# Editing a nanobody against a HypC-family chaperone

The target is a HypC/HybG/HupF family hydrogenase formation chaperone from Clostridia.

Target sequence: MCVALPGRVVSVEGTTAAVDFQGNTVRAEAGLVRVKPGDQVLVHAGCILQVLSETEGRQLRELFEELEEIAGEGNS

Starting nanobody, numbered sequentially along the chain: QVQLQESGGGLVQAGDSLRLSCAASGRTSRIAEMGWFRQAPGKEREFVAGILVIVGYTHYADFVKGRFTISRDNVKNTVYLQMNSLKPEDTAVYYCAASRLMLLSPSPEFWNYWGQGTQVTVSS

A model of the two together, with the target as the first chain:
Amino acid sequence: MCVALPGRVVSVEGTTAAVDFQGNTVRAEAGLVRVKPGDQVLVHAGCILQVLSETEGRQLRELFEELEEIAGEGNS
Amino acid sequence: QVQLQESGGGLVQAGDSLRLSCAASGRTSRIAEMGWFRQAPGKEREFVAGILVIVGYTHYADFVKGRFTISRDNVKNTVYLQMNSLKPEDTAVYYCAASRLMLLSPSPEFWNYWGQGTQVTVSS
Repeated sequence: MCVALPGRVVSVEGTTAAVDFQGNTVRAEAGLVRVKPGDQVLVHAGCILQVLSETEGRQLRELFEELEEIAGEGNS
Repeated sequence: QVQLQESGGGLVQAGDSLRLSCAASGRTSRIAEMGWFRQAPGKEREFVAGILVIVGYTHYADFVKGRFTISRDNVKNTVYLQMNSLKPEDTAVYYCAASRLMLLSPSPEFWNYWGQGTQVTVSS
């Protein structure tokens, strides 16, 4: 099961980008979405879906905190 | 803690349009994605359309072919399914669903909340 997650673009190489997810850098496809280093992006299944606005990033950060709580509670 | 209530179903003729609504209530701040599934008699429940609540990203099953549009009213916590050019094979019970995760998945087992369904019948 893949879940969409927000990350930050670190670098762009051709049609791919390195995206940081809380210290973990992963390559993602950026072919149809123009991105630059520093952009916040939504990623699903190895593909950048869109660049996030400041408002969207804030709202996802709030929701992401709930998702982290759910994931952290899996320690049993 | 989240309740989903569908409305807008009914009997129509082929070629007609219908708009389904789904109102979410309860702890709606925990909803990351809303969507629509359908189930015809004797068939399994199948994905129709989904929308990511915060960013508005939409995705559709292949059979939709541009005939249906999912949208969301951010003020009312309501999603809509606009169904155009209806065909008899669209006849089904349509279910609203919601997830606490941004799934982008057609698999019904990952969705957390479900409405009771609304019948859509398209006569030939």

All structures and binding effects here are model predictions, and experiments might show something different.

## Trial 1

Q: Is L103F predicted to favour binding or disfavour it?

A: It favours it, and the variant becomes the parent sequence. In CDR3, Leu103 makes only a backbone hydrogen bond to target His44. Phe103 keeps that bond and adds nonpolar contact with target Met1 and Val3, while binder Met102 gains target Phe64. These contacts need not be the cause of the gain.

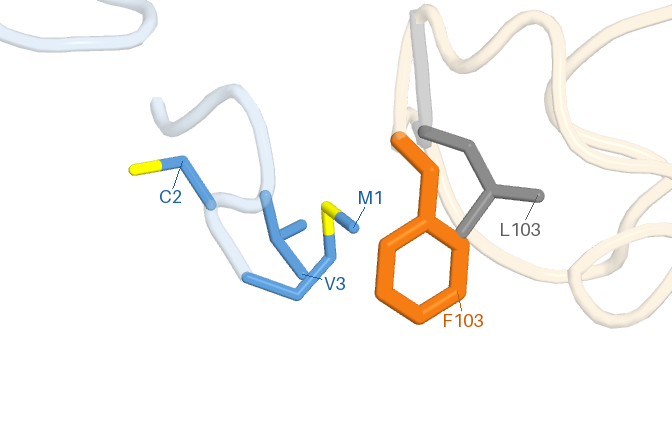
L103F, with the old side chain in gray, the new one in orange, and target Met1, Cys2 and Val3 in blue. Each close-up shows one of several predicted models, with close polar atoms joined by dashes; the text goes by what most predictions agree on, which may be fewer bonds.

## Trial 2

Q: Does F103G/P106Y/F110D leave predicted affinity intact?

A: Yes, it is about the same, so the parent sequence stays. In CDR3, Gly103 loses target Met1 and Val3 but keeps the His44 bond, which needs no side chain. Binder position 106 has no lasting contact either way. Asp110 meets target Met1 as Phe110 does, and binder Leu101 now reaches it too.

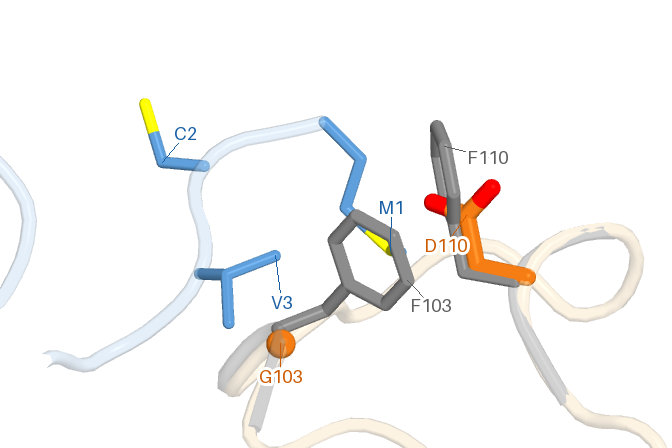
F103G and F110D near target Met1, Cys2 and Val3.

## Trial 3

Q: Should R27Y/F103N/L104H improve or worsen binding?

A: It is predicted to worsen it greatly, and no reliable bound structure emerges. Arg27 in CDR1 has no steady partner, but the CDR3 edits put polar groups where Phe103 meets target Met1 and Val3 and Leu104 meets His44. No single edit can be blamed.

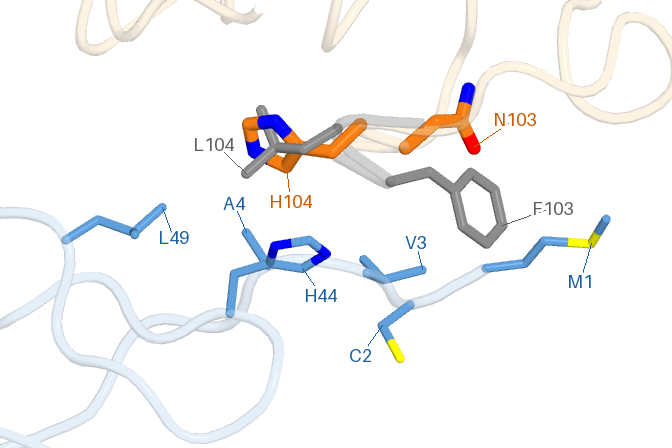
F103N and L104H near target Met1, Val3, His44 and Leu49.

## Trial 4

Q: Does L104S leave modelled binding intact?

A: No, it impairs it severely. Leu104 rests against target His44, whereas the small, polar serine holds no contact. The interface rearranges, gaining some contacts but losing others, including the backbone hydrogen bond between binder Met102 and target Ala4. Leucine probably helps seat the CDR3 loop.

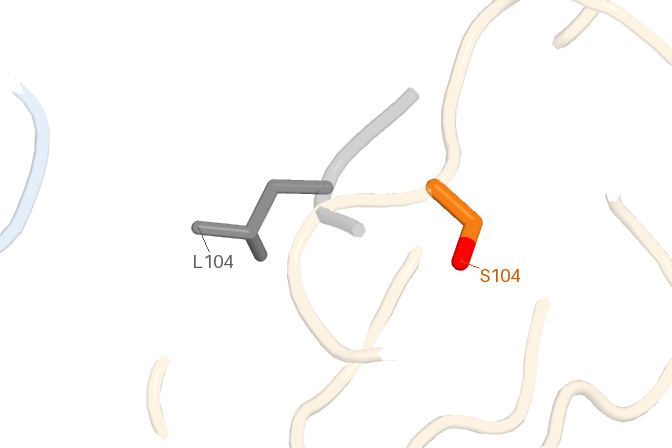
L104S, with the old binder laid onto the new pose and no target residue close enough to draw.

## Trial 5

Q: Is F103Y likely to strengthen binding?

A: No, it is predicted to be neutral and is not kept. Tyr103 retains target Val3 and the backbone bond to His44 but loses Met1, so that contact seems dispensable for this CDR3 residue.

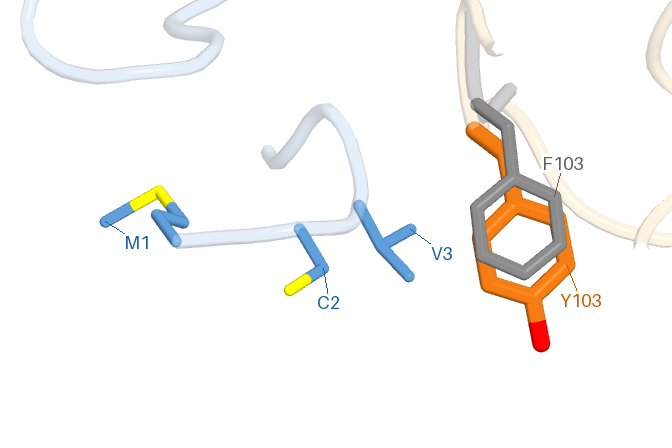
F103Y near target Met1, Cys2 and Val3.

## Trial 6

Q: Is the L52S variant a predicted improvement over the parent sequence?

A: No, it is a large step backward, leaving the binder's placement uncertain. Binder Leu52 in CDR2 only grazes target Leu42, too little to explain the loss. Its hydrophobic side chain may instead support the binder's own loops.

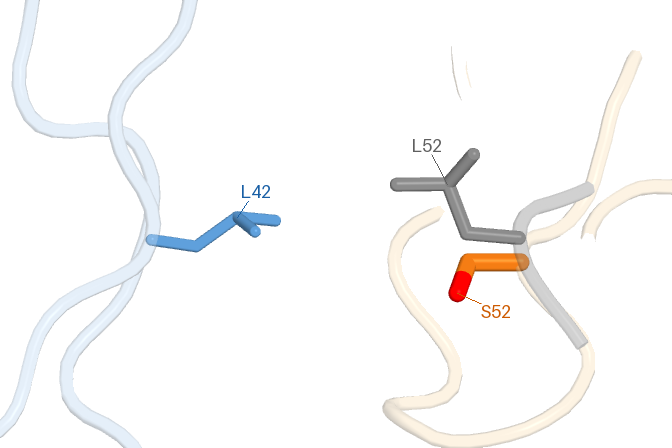
L52S near target Leu42.

## Trial 7

Q: Is A32G expected to favour binding or disfavour it?

A: It favours it, and A32G joins the parent sequence. Both Ala32 and Gly32 in CDR1 merely brush target Leu63, but binder Arg30 now reaches target Glu66. Glycine's small size or flexibility may let the loop settle against this helix.

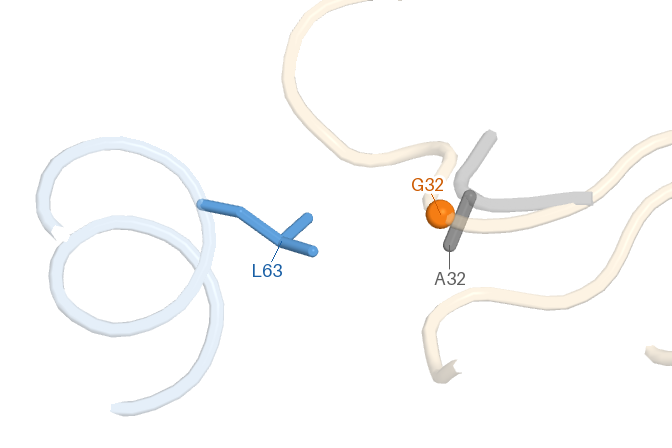
A32G near target Leu63.

## Trial 8

Q: Does L104F leave computed affinity intact?

A: No, it drops sharply. Phe104 keeps leucine's contact with target His44 and adds Leu49, so the contacts alone do not explain the drop. With serine also costly, this CDR3 site appears to need leucine's size and shape.

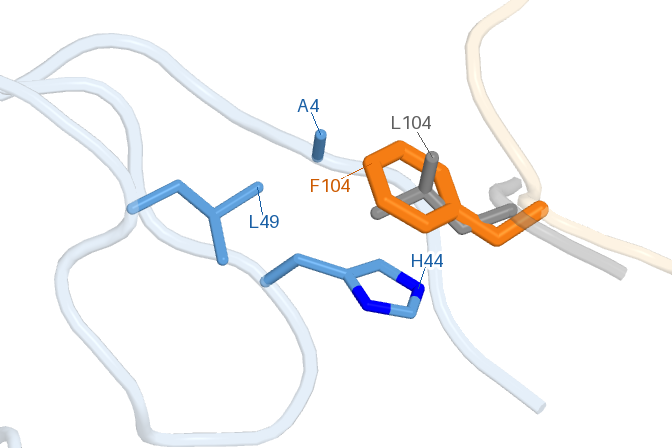
L104F near target Ala4, His44 and Leu49.

## Trial 9

Q: Does S29W improve or worsen predicted binding?

A: Neither; it looks neutral and is left behind. Ser29 in CDR1 skims target Leu63 and Glu66, while Trp29 lies against Glu66. A large ring beside a charged side chain apparently offers little.

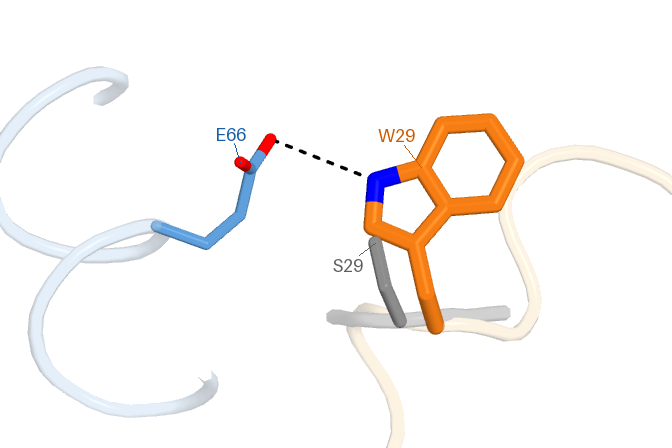
S29W near target Glu66.

## Trial 10

Q: Is L52K/L101I/L104W expected to leave binding intact?

A: No, it impairs it badly, and the modelled complex is unreliable. Lysine brings charge to binder position 52, near target Leu42. Isoleucine moves the branch of Leu101, which touches target Val3 and Leu67, and tryptophan adds bulk beside target His44. Positions 52 and 104 are each sensitive alone, so L101I cannot be judged.

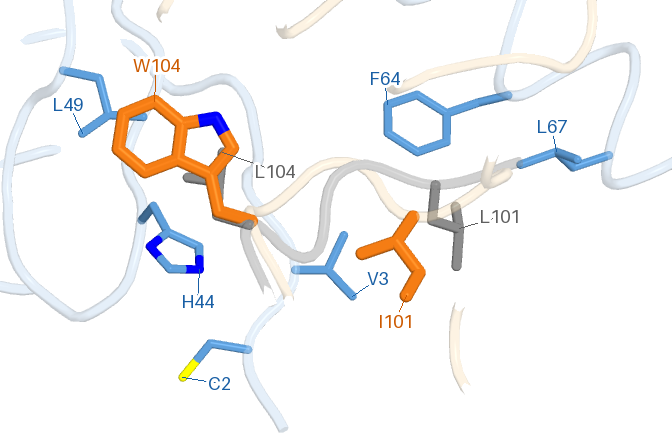
L101I and L104W, laid onto the earlier pose, near target Val3, His44, Phe64 and Leu67.

## Trial 11

Q: Is R30V/G32W/F103I likely to strengthen binding?

A: No, predicted binding is far weaker, with no dependable docking position. Binder Arg30 forms a salt bridge with target Glu66 and touches Ile70, and valine cannot supply that charge. Trp32 may crowd target Leu63, while Ile103 replaces the ring by target Met1 and Val3. The three effects cannot be separated.

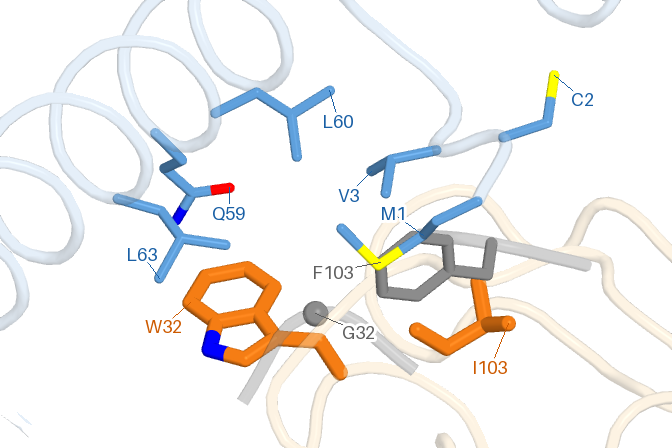
F103I and G32W near target Met1, Val3, Leu60 and Leu63.

## Trial 12

Q: Does the V55D variant improve on the parent sequence in predicted binding?

A: No, it falls far behind and cannot be placed with confidence. Val55 in CDR2 nestles among target Gln50, Leu52, Glu56 and Leu60, with a backbone hydrogen bond to Gln50. Aspartate would put negative charge between leucines and beside a glutamate, probably a costly setting.

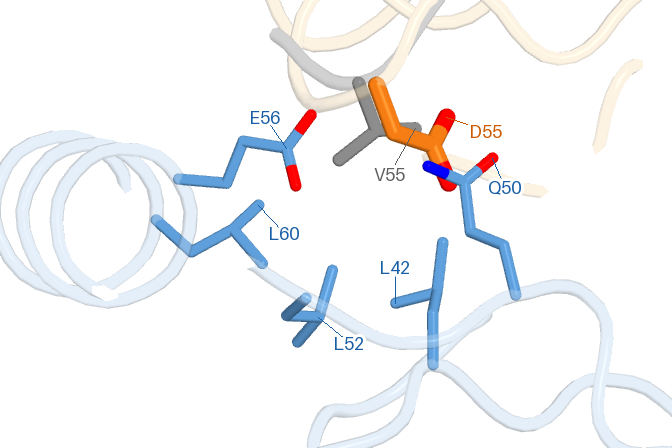
V55D, laid onto the earlier pose, near target Gln50, Leu52, Glu56 and Leu60.

## Trial 13

Q: Does S29Y/I54F/L101V favour or disfavour modelled binding?

A: It strongly disfavours it, and no trustworthy complex results. Ile54 in CDR2 lies against target Gln59, Leu60 and Leu63, where a ring may fit poorly. Valine shortens binder Leu101's reach toward target Val3 and Leu67. Binder position 29 tolerates tryptophan, making Tyr29 a less likely cause.

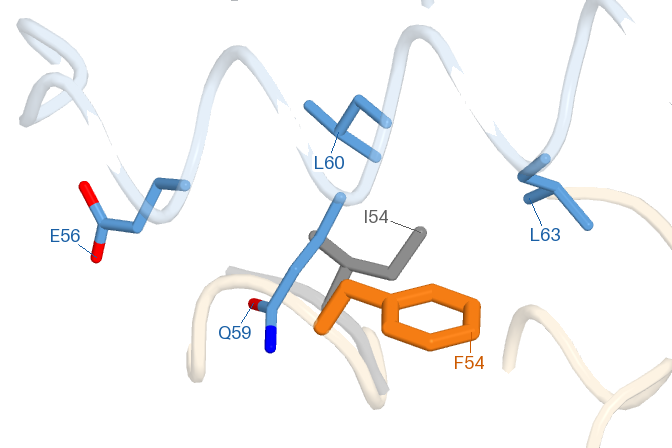
I54F near target Glu56, Gln59, Leu60 and Leu63.

## Trial 14

Q: Does I54T leave predicted affinity intact?

A: No, it falls steeply. Binder Thr54 keeps target Gln59 and Leu60 but trades Leu63 for Glu56. Smaller and more polar than isoleucine, it probably covers the helix's leucines less well.

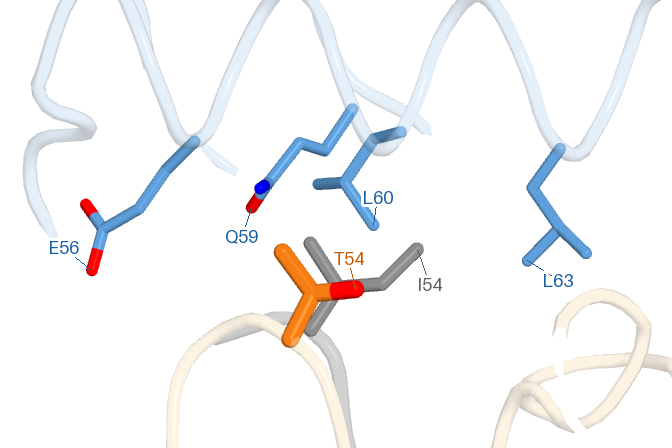
I54T near target Glu56, Gln59, Leu60 and Leu63.

## Trial 15

Q: Is F103G predicted to improve or worsen binding?

A: Neither; it looks neutral, so Phe103 stays. Gly103 gives up target Met1 and Val3, and binder Leu101 loses target Leu67, yet the backbone bond to His44 survives. The ring is apparently not essential, so its contacts do not fully explain the gain in trial 1.

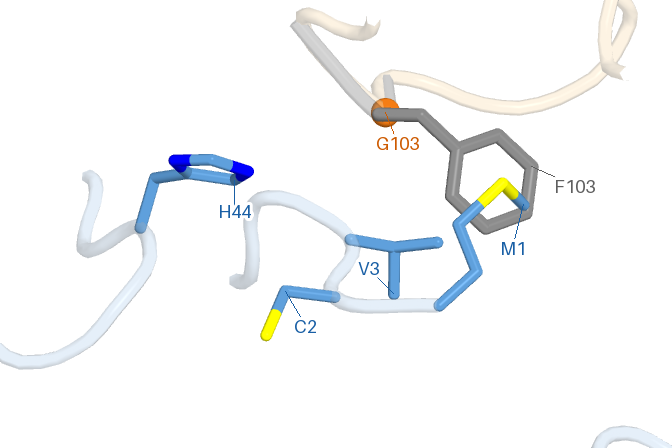
F103G near target Met1, Val3 and His44.

## Trial 16

Q: Does I54Y leave computed binding intact?

A: No, it impairs it, though less than threonine does. Binder Tyr54 touches target Gln59, Leu60 and Leu63, just as isoleucine does. With the partners unchanged, a branched aliphatic side chain presumably fits the helix better than a flat ring.

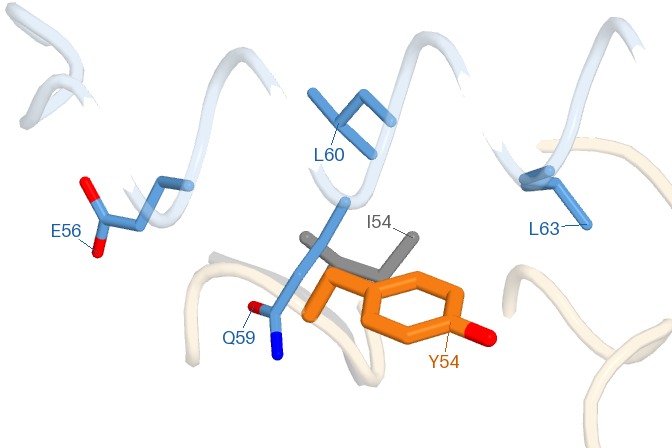
I54Y near target Gln59, Leu60 and Leu63.

## Trial 17

Q: Is Y57F likely to strengthen binding?

A: No, the prediction is neutral, and Tyr57 remains in CDR2. Either ring rests on target Leu49, suggesting that the hydroxyl contributes little.

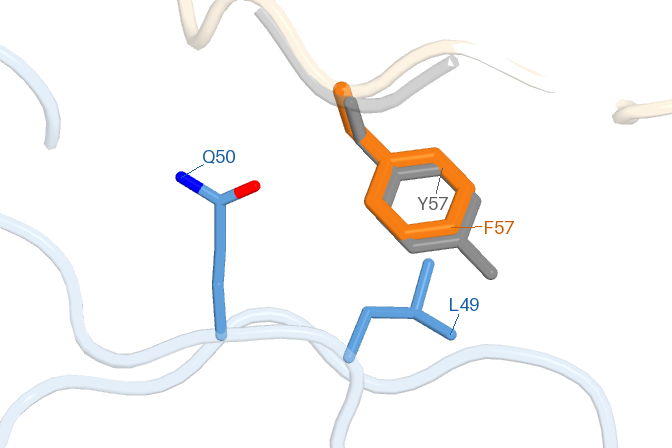
Y57F near target Leu49 and Gln50.

## Trial 18

Q: Is the V55T/S107E/F110V variant a predicted improvement over the parent sequence?

A: Yes, and all three edits are kept. Thr55 resembles valine in shape but has an uncharged hydroxyl. It hydrogen-bonds to target Gln50, where valine uses its backbone, and keeps target Leu52 and Glu56 while losing Leu60. Binder Ile54 gains target Glu56. In CDR3, position 107 still has no stable partner, and Val110 touches target Met1 as phenylalanine does. No edit can be credited individually.

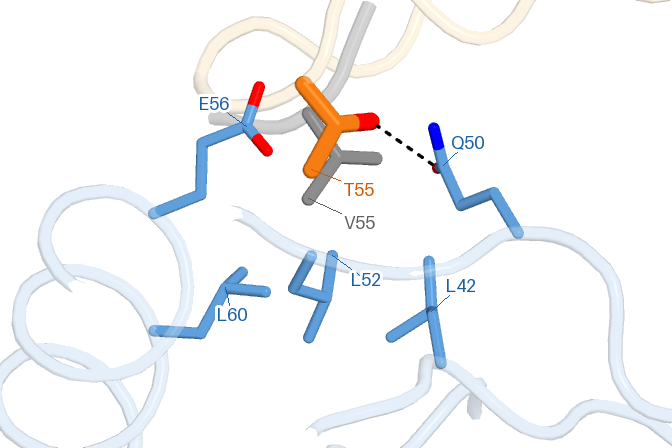
V55T near target Gln50, Leu52, Glu56 and Leu60.

## What this target wants

The best design carries A32G/V55T/L103F/S107E/F110V. Its interface is modelled with confidence, and its predicted binding is far better than that of the starting nanobody.

Final sequence: QVQLQESGGGLVQAGDSLRLSCAASGRTSRIGEMGWFRQAPGKEREFVAGILVITGYTHYADFVKGRFTISRDNVKNTVYLQMNSLKPEDTAVYYCAASRLMFLSPEPEVWNYWGQGTQVTVSS

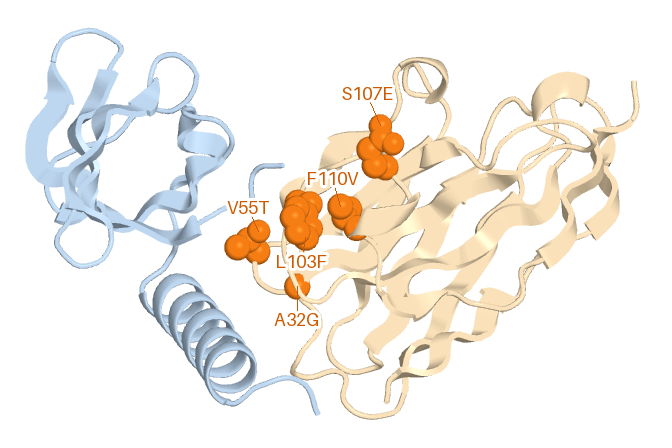
The final complex, with the target in pale blue, the binder in pale orange and side chains that differ from the start as orange spheres.

In CDR2, the predictions favour branched, hydrophobic Ile54 against target Leu60 and Leu63, and a small, uncharged residue at binder position 55 beside target Gln50. Binder Leu52 matters despite its slight contact, and either tyrosine or phenylalanine at 57 can cover target Leu49.

In CDR3, they favour Leu104 against target His44. The best design also keeps backbone hydrogen bonds from Met102 to target Ala4 and from Phe103 to His44, with binder Leu101 and Met102 covering a hydrophobic surface that includes target Val3, Leu60, Phe64 and Leu67. At binder position 103, phenylalanine beats leucine, but tyrosine and glycine do about as well as phenylalanine. Position 110 seems tolerant, though it changes only alongside other edits.

In CDR1, they favour Gly32, which accompanies a salt bridge from binder Arg30 to target Glu66.

The binder edits they disfavour are serine at 52, threonine or tyrosine at 54, aspartate at 55, and serine or phenylalanine at 104. At positions 54 and 104, fit appears to matter more than added bulk.